Antibody Fv variants modelled against a bacterial DUF4926 domain-containing protein

The target is a DUF4926 domain-containing protein from bacteria.

Target sequence: MLQVGTLIRVIYPEYAVGIYGELQAEEKSGRWIVKLLKNPLEDEDDNEPLLLSLEESDFEVASTAEE

Starting Fv: VH: QVQLVQSGAEVKKPGASVKVSCKAFGYTFTSSFMHWVRQAPGQGLEWVGWIYPGNGTTNYAQKFQGRVTMTRDTSISTAYMELSRLRSDDTAVYYCARELVSTIFIDIWGQGTMVTVSS VL: DIQMTQSPSSVSASVGDRVTIACRASESILFLLNWYQQRPGKAPQLLIYAANKLQSGVPSRFSGSGSGTDFTLTINSLQPEDFATYYCQQSLSAPVTFGGGTKLEIK

In silico complex, binder last:
Amino acid sequence: MLQVGTLIRVIYPEYAVGIYGELQAEEKSGRWIVKLLKNPLEDEDDNEPLLLSLEESDFEVASTAEE
Amino acid sequence: QVQLVQSGAEVKKPGASVKVSCKAFGYTFTSSFMHWVRQAPGQGLEWVGWIYPGNGTTNYAQKFQGRVTMTRDTSISTAYMELSRLRSDDTAVYYCARELVSTIFIDIWGQGTMVTVSS
Amino acid sequence: DIQMTQSPSSVSASVGDRVTIACRASESILFLLNWYQQRPGKAPQLLIYAANKLQSGVPSRFSGSGSGTDFTLTINSLQPEDFATYYCQQSLSAPVTFGGGTKLEIK
């Protein structure tokens, strides 16, 4: 079940494949705003989160440490 | 049962190339990342890269960029790693290893392929 | 790149001992830390994932703890079959990096 806070893993677009993200908001189109845990477009890792608008087919739900 | 079966040992001379195969059984090949990890004799684990068989996207460790090519054939559920311009310090066991997209860990390893580079 | 520093590089212990192995990441990796056991001549096997979750079939004498940058693997009541090298691995981002390993030997 997808909800705000769900950990996901990007499978599209290609430049972000394999990066973990967190669902932030559901858009009316059925797309999701995803906050990436690492910004693939920056040399420096600090404080520049990337937000993407992704379709459900662009990511998979990932297992968490929480039970 | 889930299993990764790798091609057999290789002996190569410096400057040559090697291509190792890894055939997947028992799971949906395109729903995973396939990692390649090597281990020189008596040494630790060193990540070479991964391929996402779903669309062929690759990610290589900087050390191997320009010398490694990872590919896959989804019709036979097989991943490949080719390493070119071999040198003696490429001598290692090369493992393929699966990480499901839906998990956060590598859970299944192939048996390893010994690649020996000597003059 | 995220460097993983593992200590000690080797340890000698007796059957029944409690052994702890440390792993430190060069930056926060949250809980995205896995531990692998590698017996001589064999491929590595997953032991613990997400810092503290035991993989199916792993004995309860193994436990993991930590978050952020500092992590610990603990083996309570060491058994003869626990002779192996142990590796930590961060799964937050590429390039994937492993600790240097800890070789566990029985006295």

All structures and binding outcomes here are computed predictions, and none has been checked by experiment.

Design 1 changes L:Ala50 to Leu (H: and L: mark the binder's heavy and light chains, each numbered sequentially). Predicted binding is weaker than for the starting Fv, which remains the current lead. The alanine, in CDR-L2, makes no steady contact with the target, and the leucine variant cannot be placed with confidence. No lost contact explains the result, although there may be too little room for a larger side chain.

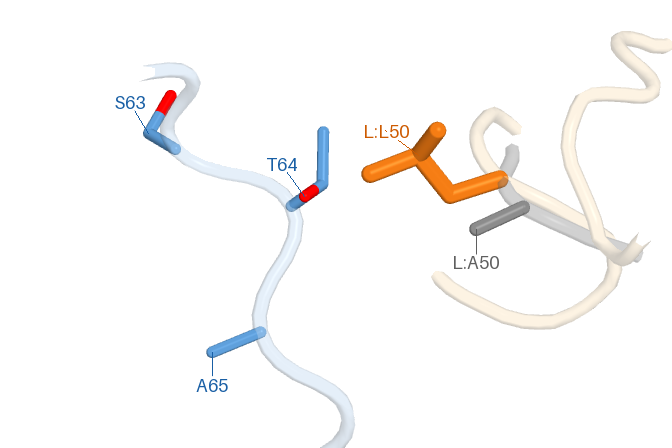
L:Ala50 to Leu near target Ser63, Thr64 and Ala65, with the old side chain in gray, the new one in orange and target residues in blue. These views use one predicted model apiece and draw its polar contacts as dashes; some don't hold up in repeat predictions, and the text doesn't count them.

In design 2, H:Thr57 to Val leaves predicted affinity about the same, and the edit is not kept. This CDR-H2 threonine rests against target Val17. Valine preserves that contact and also touches target Glu14. The two side chains have nearly the same branched shape, which probably lets one stand in for the other.

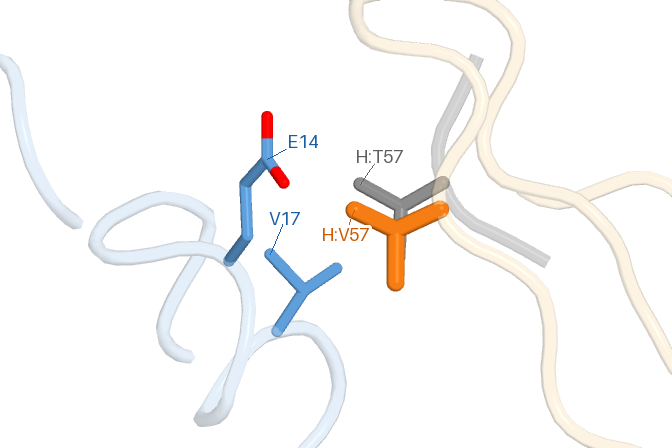
H:Thr57 to Val, with target Glu14 and Val17.

Design 3 changes L:Leu32 to Ile in CDR-L1 and performs on a par with the current lead in silico, so leucine stays. Leucine only grazes target Tyr20, and isoleucine instead grazes target Leu7. Rearranging a side chain of the same size seems merely to trade one marginal contact for another.

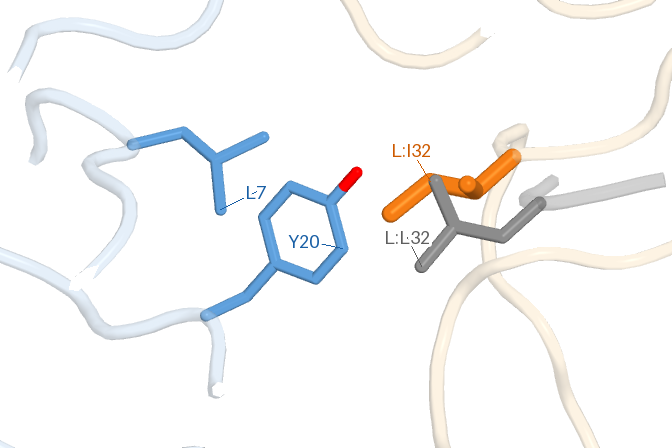
L:Leu32 to Ile, with target Leu7 and Tyr20.

Design 4 combines H:Phe33 to Leu with H:Ser102 to Arg. The modelled interface deteriorates, and both edits are dropped. In the current lead, the CDR-H1 phenylalanine lies against target Arg9, Val17 and Gly18, while the CDR-H3 serine forms a backbone-to-backbone hydrogen bond with target Ser63. The variant has no reliable binding geometry. Leucine may cover too little surface, or arginine may crowd a close approach between backbones, but the two effects cannot be separated.

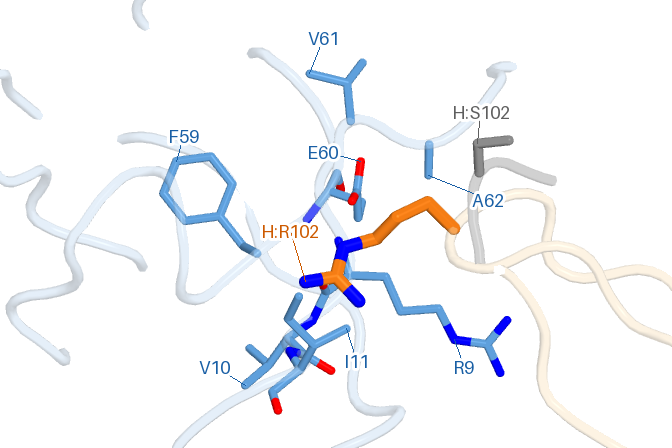
H:Ser102 to Arg, laid onto the earlier design's pose, with target residues including Arg9, Ile11, Glu60 and Ala62.

For design 5, L:Leu92 to Glu, the predicted effect is negative and leucine is retained. This CDR-L3 residue sits against target Leu37 and Lys38, and with glutamate the placement of the Fv becomes uncertain. A neighbouring lysine might seem to invite an acidic partner, but much of its side chain is hydrocarbon. Together with target Leu37, it probably offers a nonpolar surface that suits leucine better than a carboxylate.

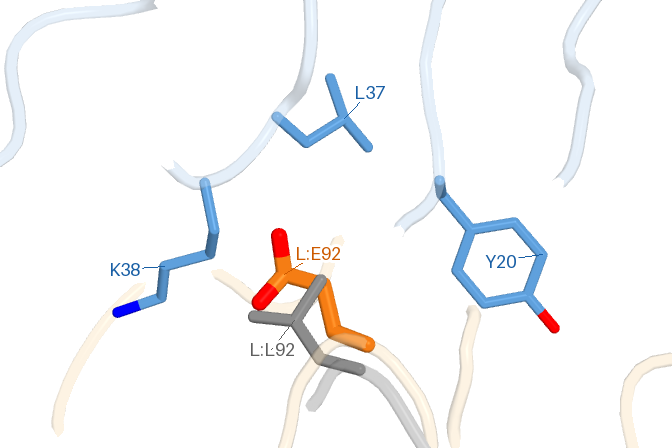
L:Leu92 to Glu, with target Tyr20, Leu37 and Lys38.

Design 6, H:Thr57 to Lys, underperforms in silico and is set aside. Threonine contacts target Val17, whereas the lysine variant yields no dependable model of the complex. Since valine is tolerated here, a plausible reading is that a long, charged side chain cannot replace compact packing, even with the acidic target Glu14 nearby.

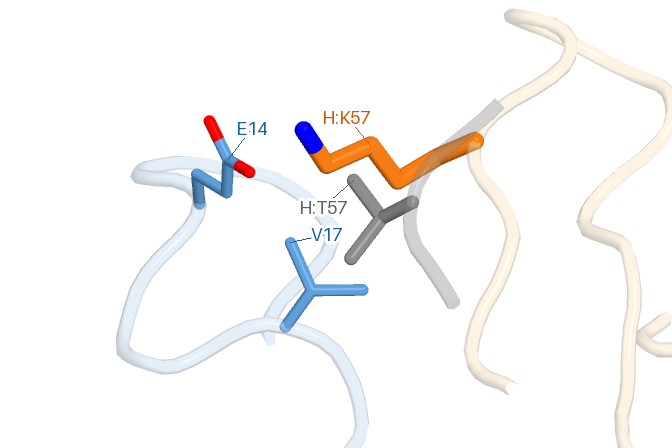
H:Thr57 to Lys, with target Glu14 and Val17.

With H:Phe33 to Pro in design 7, predicted affinity falls, and the starting Fv is still the current lead. The edit removes the aromatic ring that covers target Arg9, Val17 and Gly18, and no new contacts can be assigned with confidence. Proline offers much less surface, lacks a backbone amide hydrogen and restricts the chain, so either lost packing or a distorted CDR-H1 could be responsible.

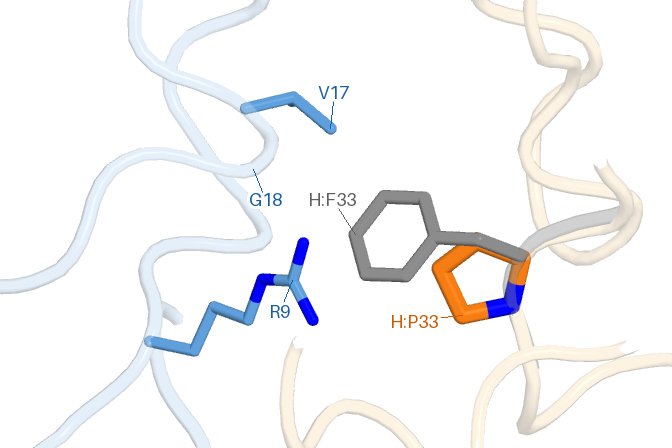
H:Phe33 to Pro, laid onto the earlier design's pose, with target Arg9, Val17 and Gly18.

Design 8 changes L:Leu32 to Phe. Predicted binding is stronger, and this design becomes the current lead. Where leucine only brushes target Tyr20, phenylalanine packs against target Leu7, Tyr20 and Leu37. Elsewhere, H:Glu99, the salt-bridge partner of target Arg9, gains a hydrogen bond to target Tyr20. The larger, flat ring appears to span a hydrophobic patch that leucine and isoleucine each reach only at an edge.

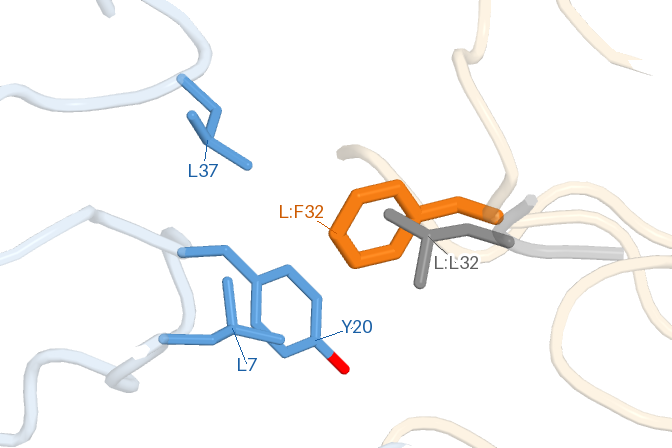
L:Leu32 to Phe, with target Leu7, Tyr20 and Leu37.

Design 9 adds H:Phe33 to Tyr to the current lead. The modelled interface deteriorates sharply, and the edit is discarded. The phenylalanine's contacts with target Arg9, Val17 and Gly18 give way to a poorly defined complex. Tyrosine differs by a single hydroxyl, which suggests a snug site with no room or no hydrogen-bond partner for that group. Along with the proline result, this points to a preference for phenylalanine itself.

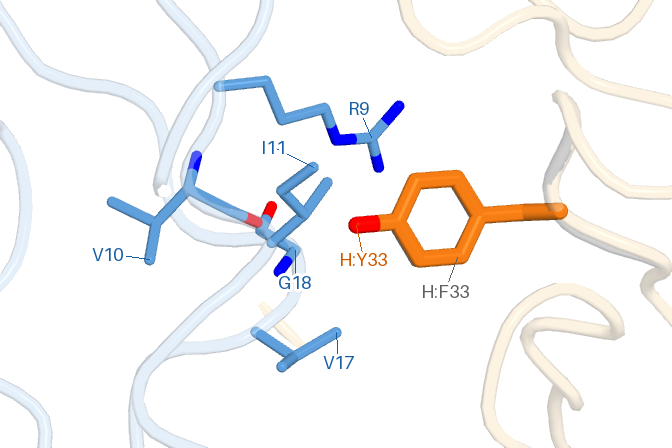
H:Phe33 to Tyr, laid onto the earlier design's pose, with target Arg9, Val10, Ile11, Val17 and Gly18.

In design 10, H:Thr57 to Arg makes predicted binding much weaker, so threonine stays. Arginine lies against target Glu14 but gives up the contact with target Val17, and nearby H:Asn55 loses its hydrogen bond to the backbone of target Ile11. Both long, basic residues fare worse here than threonine or valine. The position therefore seems to need a short, branched side chain that stays on target Val17.

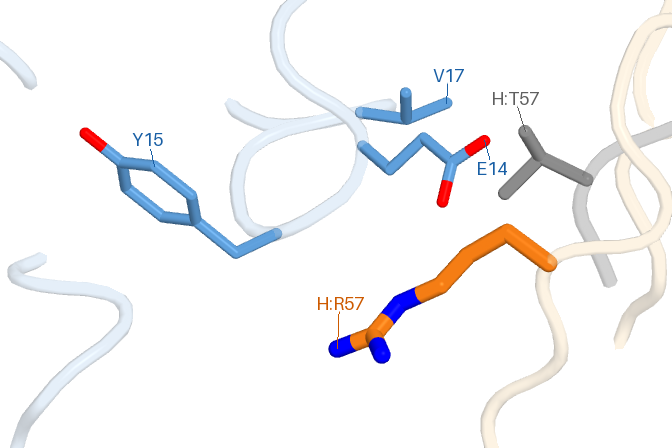
H:Thr57 to Arg, with target Glu14, Tyr15 and Val17.

Design 11 pairs H:Tyr52 to Ile with L:Phe31 to Asn. Predicted affinity falls steeply, and neither edit is carried forward. In the current lead, the CDR-H2 tyrosine covers target Ile11 and Val17, and the CDR-L1 phenylalanine meets target Thr64. How the variant would sit on the target is unclear. Removing an aromatic ring from each chain probably costs packing in two places, although either edit could account for most of the loss.

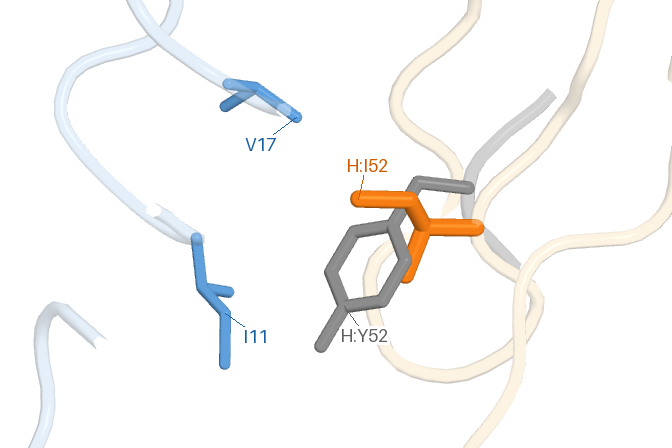
H:Tyr52 to Ile, with target Ile11 and Val17.

Design 12, H:Ile106 to Gly, has a negative predicted effect and is not adopted. Neither residue keeps a steady contact with the target, but the contacts of its CDR-H3 neighbours change. H:Ser102 loses its backbone pairing with target Ser63, while target Tyr20 loses both a hydrogen bond from the H:Thr103 backbone and packing from H:Ile104. New hydrogen bonds, from H:Tyr52 to target Glu60 and from the H:Ser102 backbone to target Tyr20, apparently do not compensate. The isoleucine may support a loop shape that flexible glycine cannot hold.

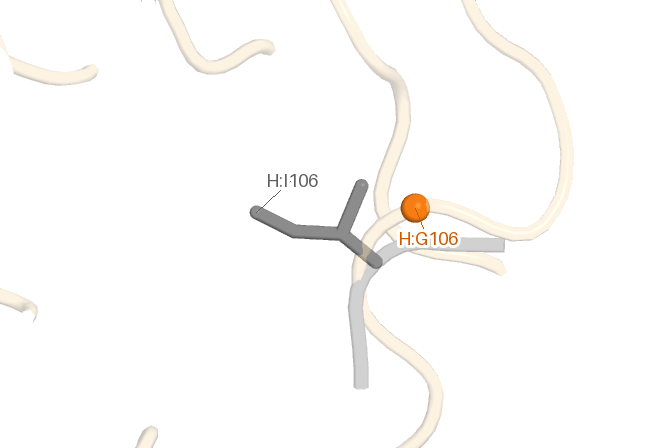
H:Ile106 to Gly, with no target residue close enough to be drawn.

Design 13 changes L:Lys53 to Asn in CDR-L2. Predicted binding is essentially unchanged, and the current lead stands. Lysine rests on target Thr64, which asparagine only just reaches, and the hydrogen bond from the H:Thr103 backbone to target Tyr20 is lost. This suggests that neither these contacts nor the lysine's positive charge contributes much.

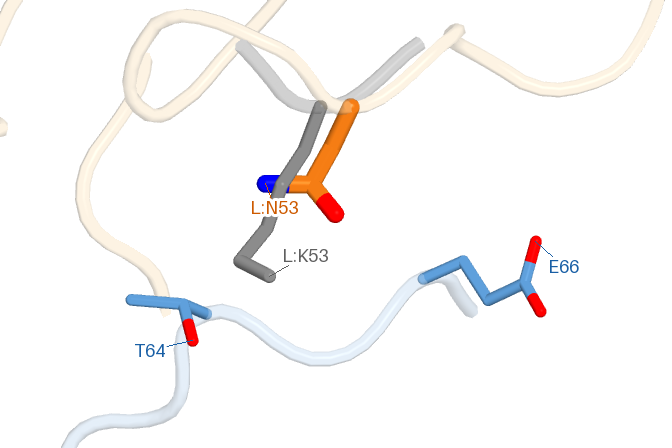
L:Lys53 to Asn, with target Thr64 and Glu66.

For design 14, H:Leu100 to Gln, the predicted effect is neutral and the edit is left out. Both side chains make only glancing contact with target Arg9. This CDR-H3 position seems to engage the target too little for a switch from nonpolar to polar, at similar size, to matter.

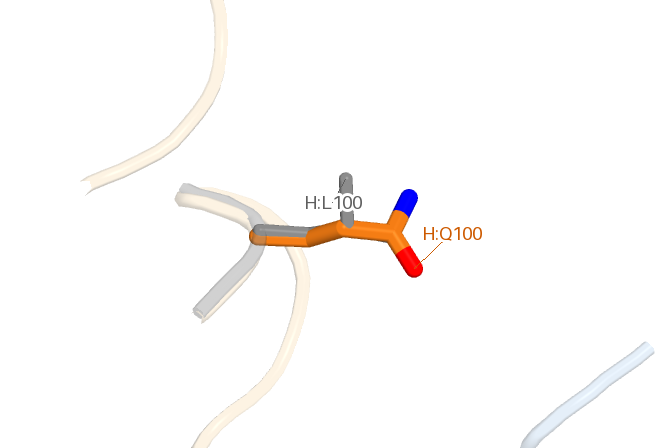
H:Leu100 to Gln, with no target residue within drawing range.

Design 15, L:Lys53 to Tyr, underperforms by a wide margin in silico, and lysine is kept. In place of the lysine's contact with target Thr64, there is no trustworthy arrangement of the two proteins to inspect. Because the smaller, uncharged asparagine is tolerated, the bulk of a rigid ring is a likelier cause than the loss of charge.

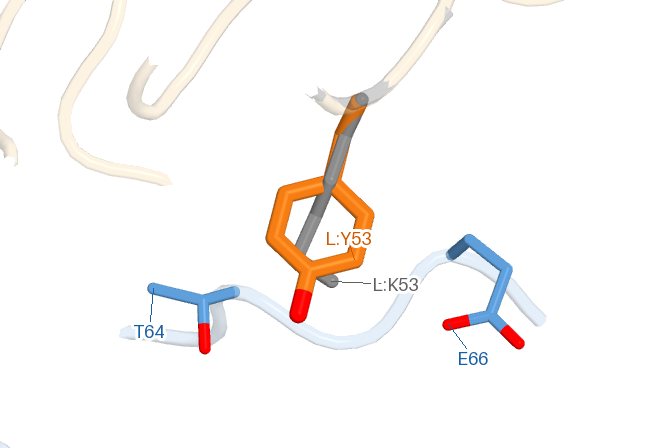
L:Lys53 to Tyr, laid onto the earlier design's pose, with target Thr64 and Glu66.

With L:Gln55 to His in design 16, the modelled interface improves. This design, which also carries L:Phe32, becomes the current lead. The CDR-L2 glutamine has no steady partner on the target, whereas histidine both packs against target Glu66 and hydrogen-bonds to it. The imidazole ring offers a flat surface and a hydrogen-bond donor, which plausibly suits this acidic residue near the end of the target sequence. The bond from the H:Thr103 backbone to target Tyr20 is lost, again at little apparent cost.

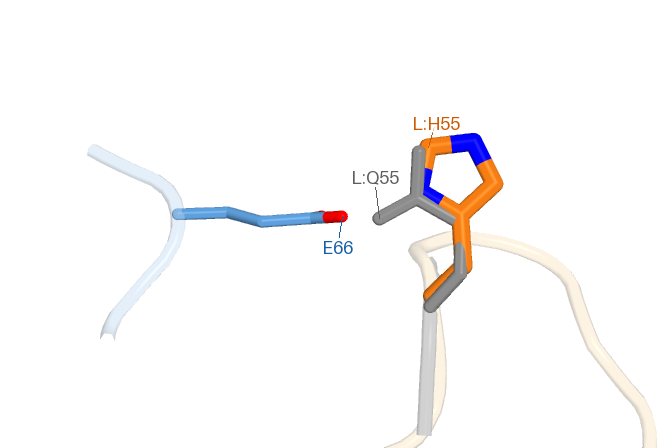
L:Gln55 to His, with target Glu66.

Design 17 changes L:His55 to Asn. Predicted affinity falls, so histidine is retained. The hydrogen bond and packing with target Glu66 both disappear, leaving asparagine without a lasting target contact. Both amides tried here can donate hydrogen bonds, yet neither engages the glutamate, so histidine's advantage probably depends on the shape and orientation of its ring.

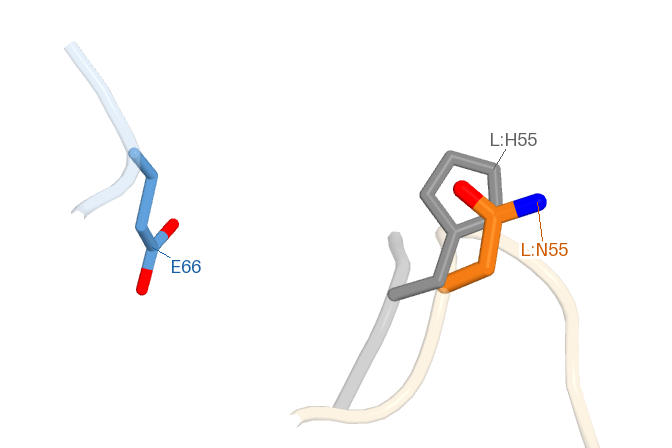
L:His55 to Asn, with target Glu66.

Design 18 combines H:Asn55 to Arg in CDR-H2 with L:Tyr49 to Asp in the framework. It outperforms the current lead in silico and replaces it. On the heavy chain, the asparagine's hydrogen bond to the backbone of target Ile11 is exchanged for arginine's packing against target Tyr12 and a salt bridge with target Glu14. H:Thr57 also gains a hydrogen bond to that glutamate. Unlike H:Arg57 in design 10, this arginine reaches target Glu14 while leaving H:Thr57 on target Val17.

On the light chain, the tyrosine contacts target Thr64 and Glu66 and bonds to the latter's backbone. The shorter aspartate contacts target Thr64 and Ala65 and bonds to the alanine's backbone instead. H:Phe105 shifts from target Glu66 to Thr64, L:Phe31 leaves target Thr64, and L:His55 loses its hydrogen bond to target Glu66. The gain could come from the new charge pair, from the resettling of this end of the target, or from both, as neither edit is tested alone.

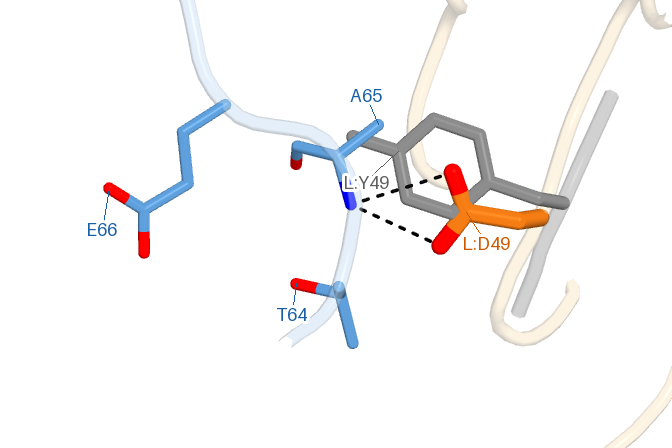
L:Tyr49 to Asp, with target Thr64, Ala65 and Glu66.

Design 18 is the best of the series, with a confidently modelled interface and much stronger predicted binding than the starting Fv. It carries L:Leu32 to Phe, L:Gln55 to His, H:Asn55 to Arg and L:Tyr49 to Asp.

Final Fv: VH: QVQLVQSGAEVKKPGASVKVSCKAFGYTFTSSFMHWVRQAPGQGLEWVGWIYPGRGTTNYAQKFQGRVTMTRDTSISTAYMELSRLRSDDTAVYYCARELVSTIFIDIWGQGTMVTVSS VL: DIQMTQSPSSVSASVGDRVTIACRASESILFFLNWYQQRPGKAPQLLIDAANKLHSGVPSRFSGSGSGTDFTLTINSLQPEDFATYYCQQSLSAPVTFGGGTKLEIK

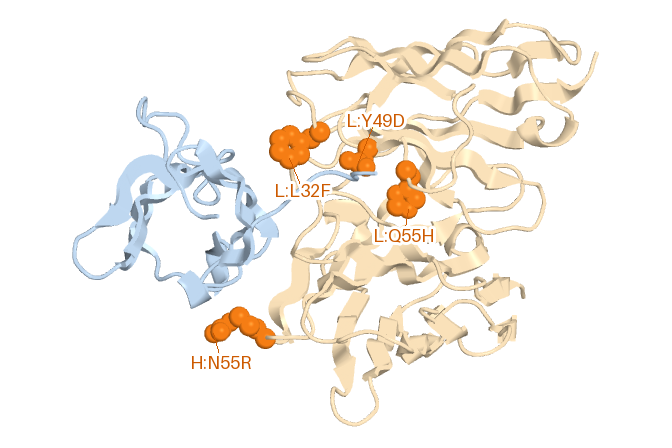
The whole final complex, with the target in pale blue, the binder in pale orange and the side chains that differ from the start as orange spheres.

Overall, the predictions favor a binder that covers two largely nonpolar patches with closely fitting side chains. Around target Ile11, Val17 and Gly18, these are the aromatic H:Phe33, H:Trp50 and H:Tyr52, together with a short, branched residue such as H:Thr57. Around target Leu7, Tyr20 and Leu37, they are the ring of L:Phe32 and the aliphatic L:Leu92 and H:Ile104. Complementary charges border the patches, pairing H:Glu99 with target Arg9, H:Arg55 with target Glu14 and L:Glu27 with target Lys38, although no design isolates these pairs. Target Ser63 to Ala65 is held by hydrogen bonds involving the H:Ser102 backbone and L:Asp49, and by packing from H:Phe105. L:His55 is favored over either amide alongside L:Tyr49, but its contribution alongside L:Asp49 is uncertain.

The predictions disfavor tyrosine or proline in place of H:Phe33, long basic side chains in place of H:Thr57, and an acid in place of L:Leu92. They also argue against added bulk at L:Ala50 or L:Lys53, and against glycine in place of H:Ile106, which appears to support CDR-H3 without steadily touching the target.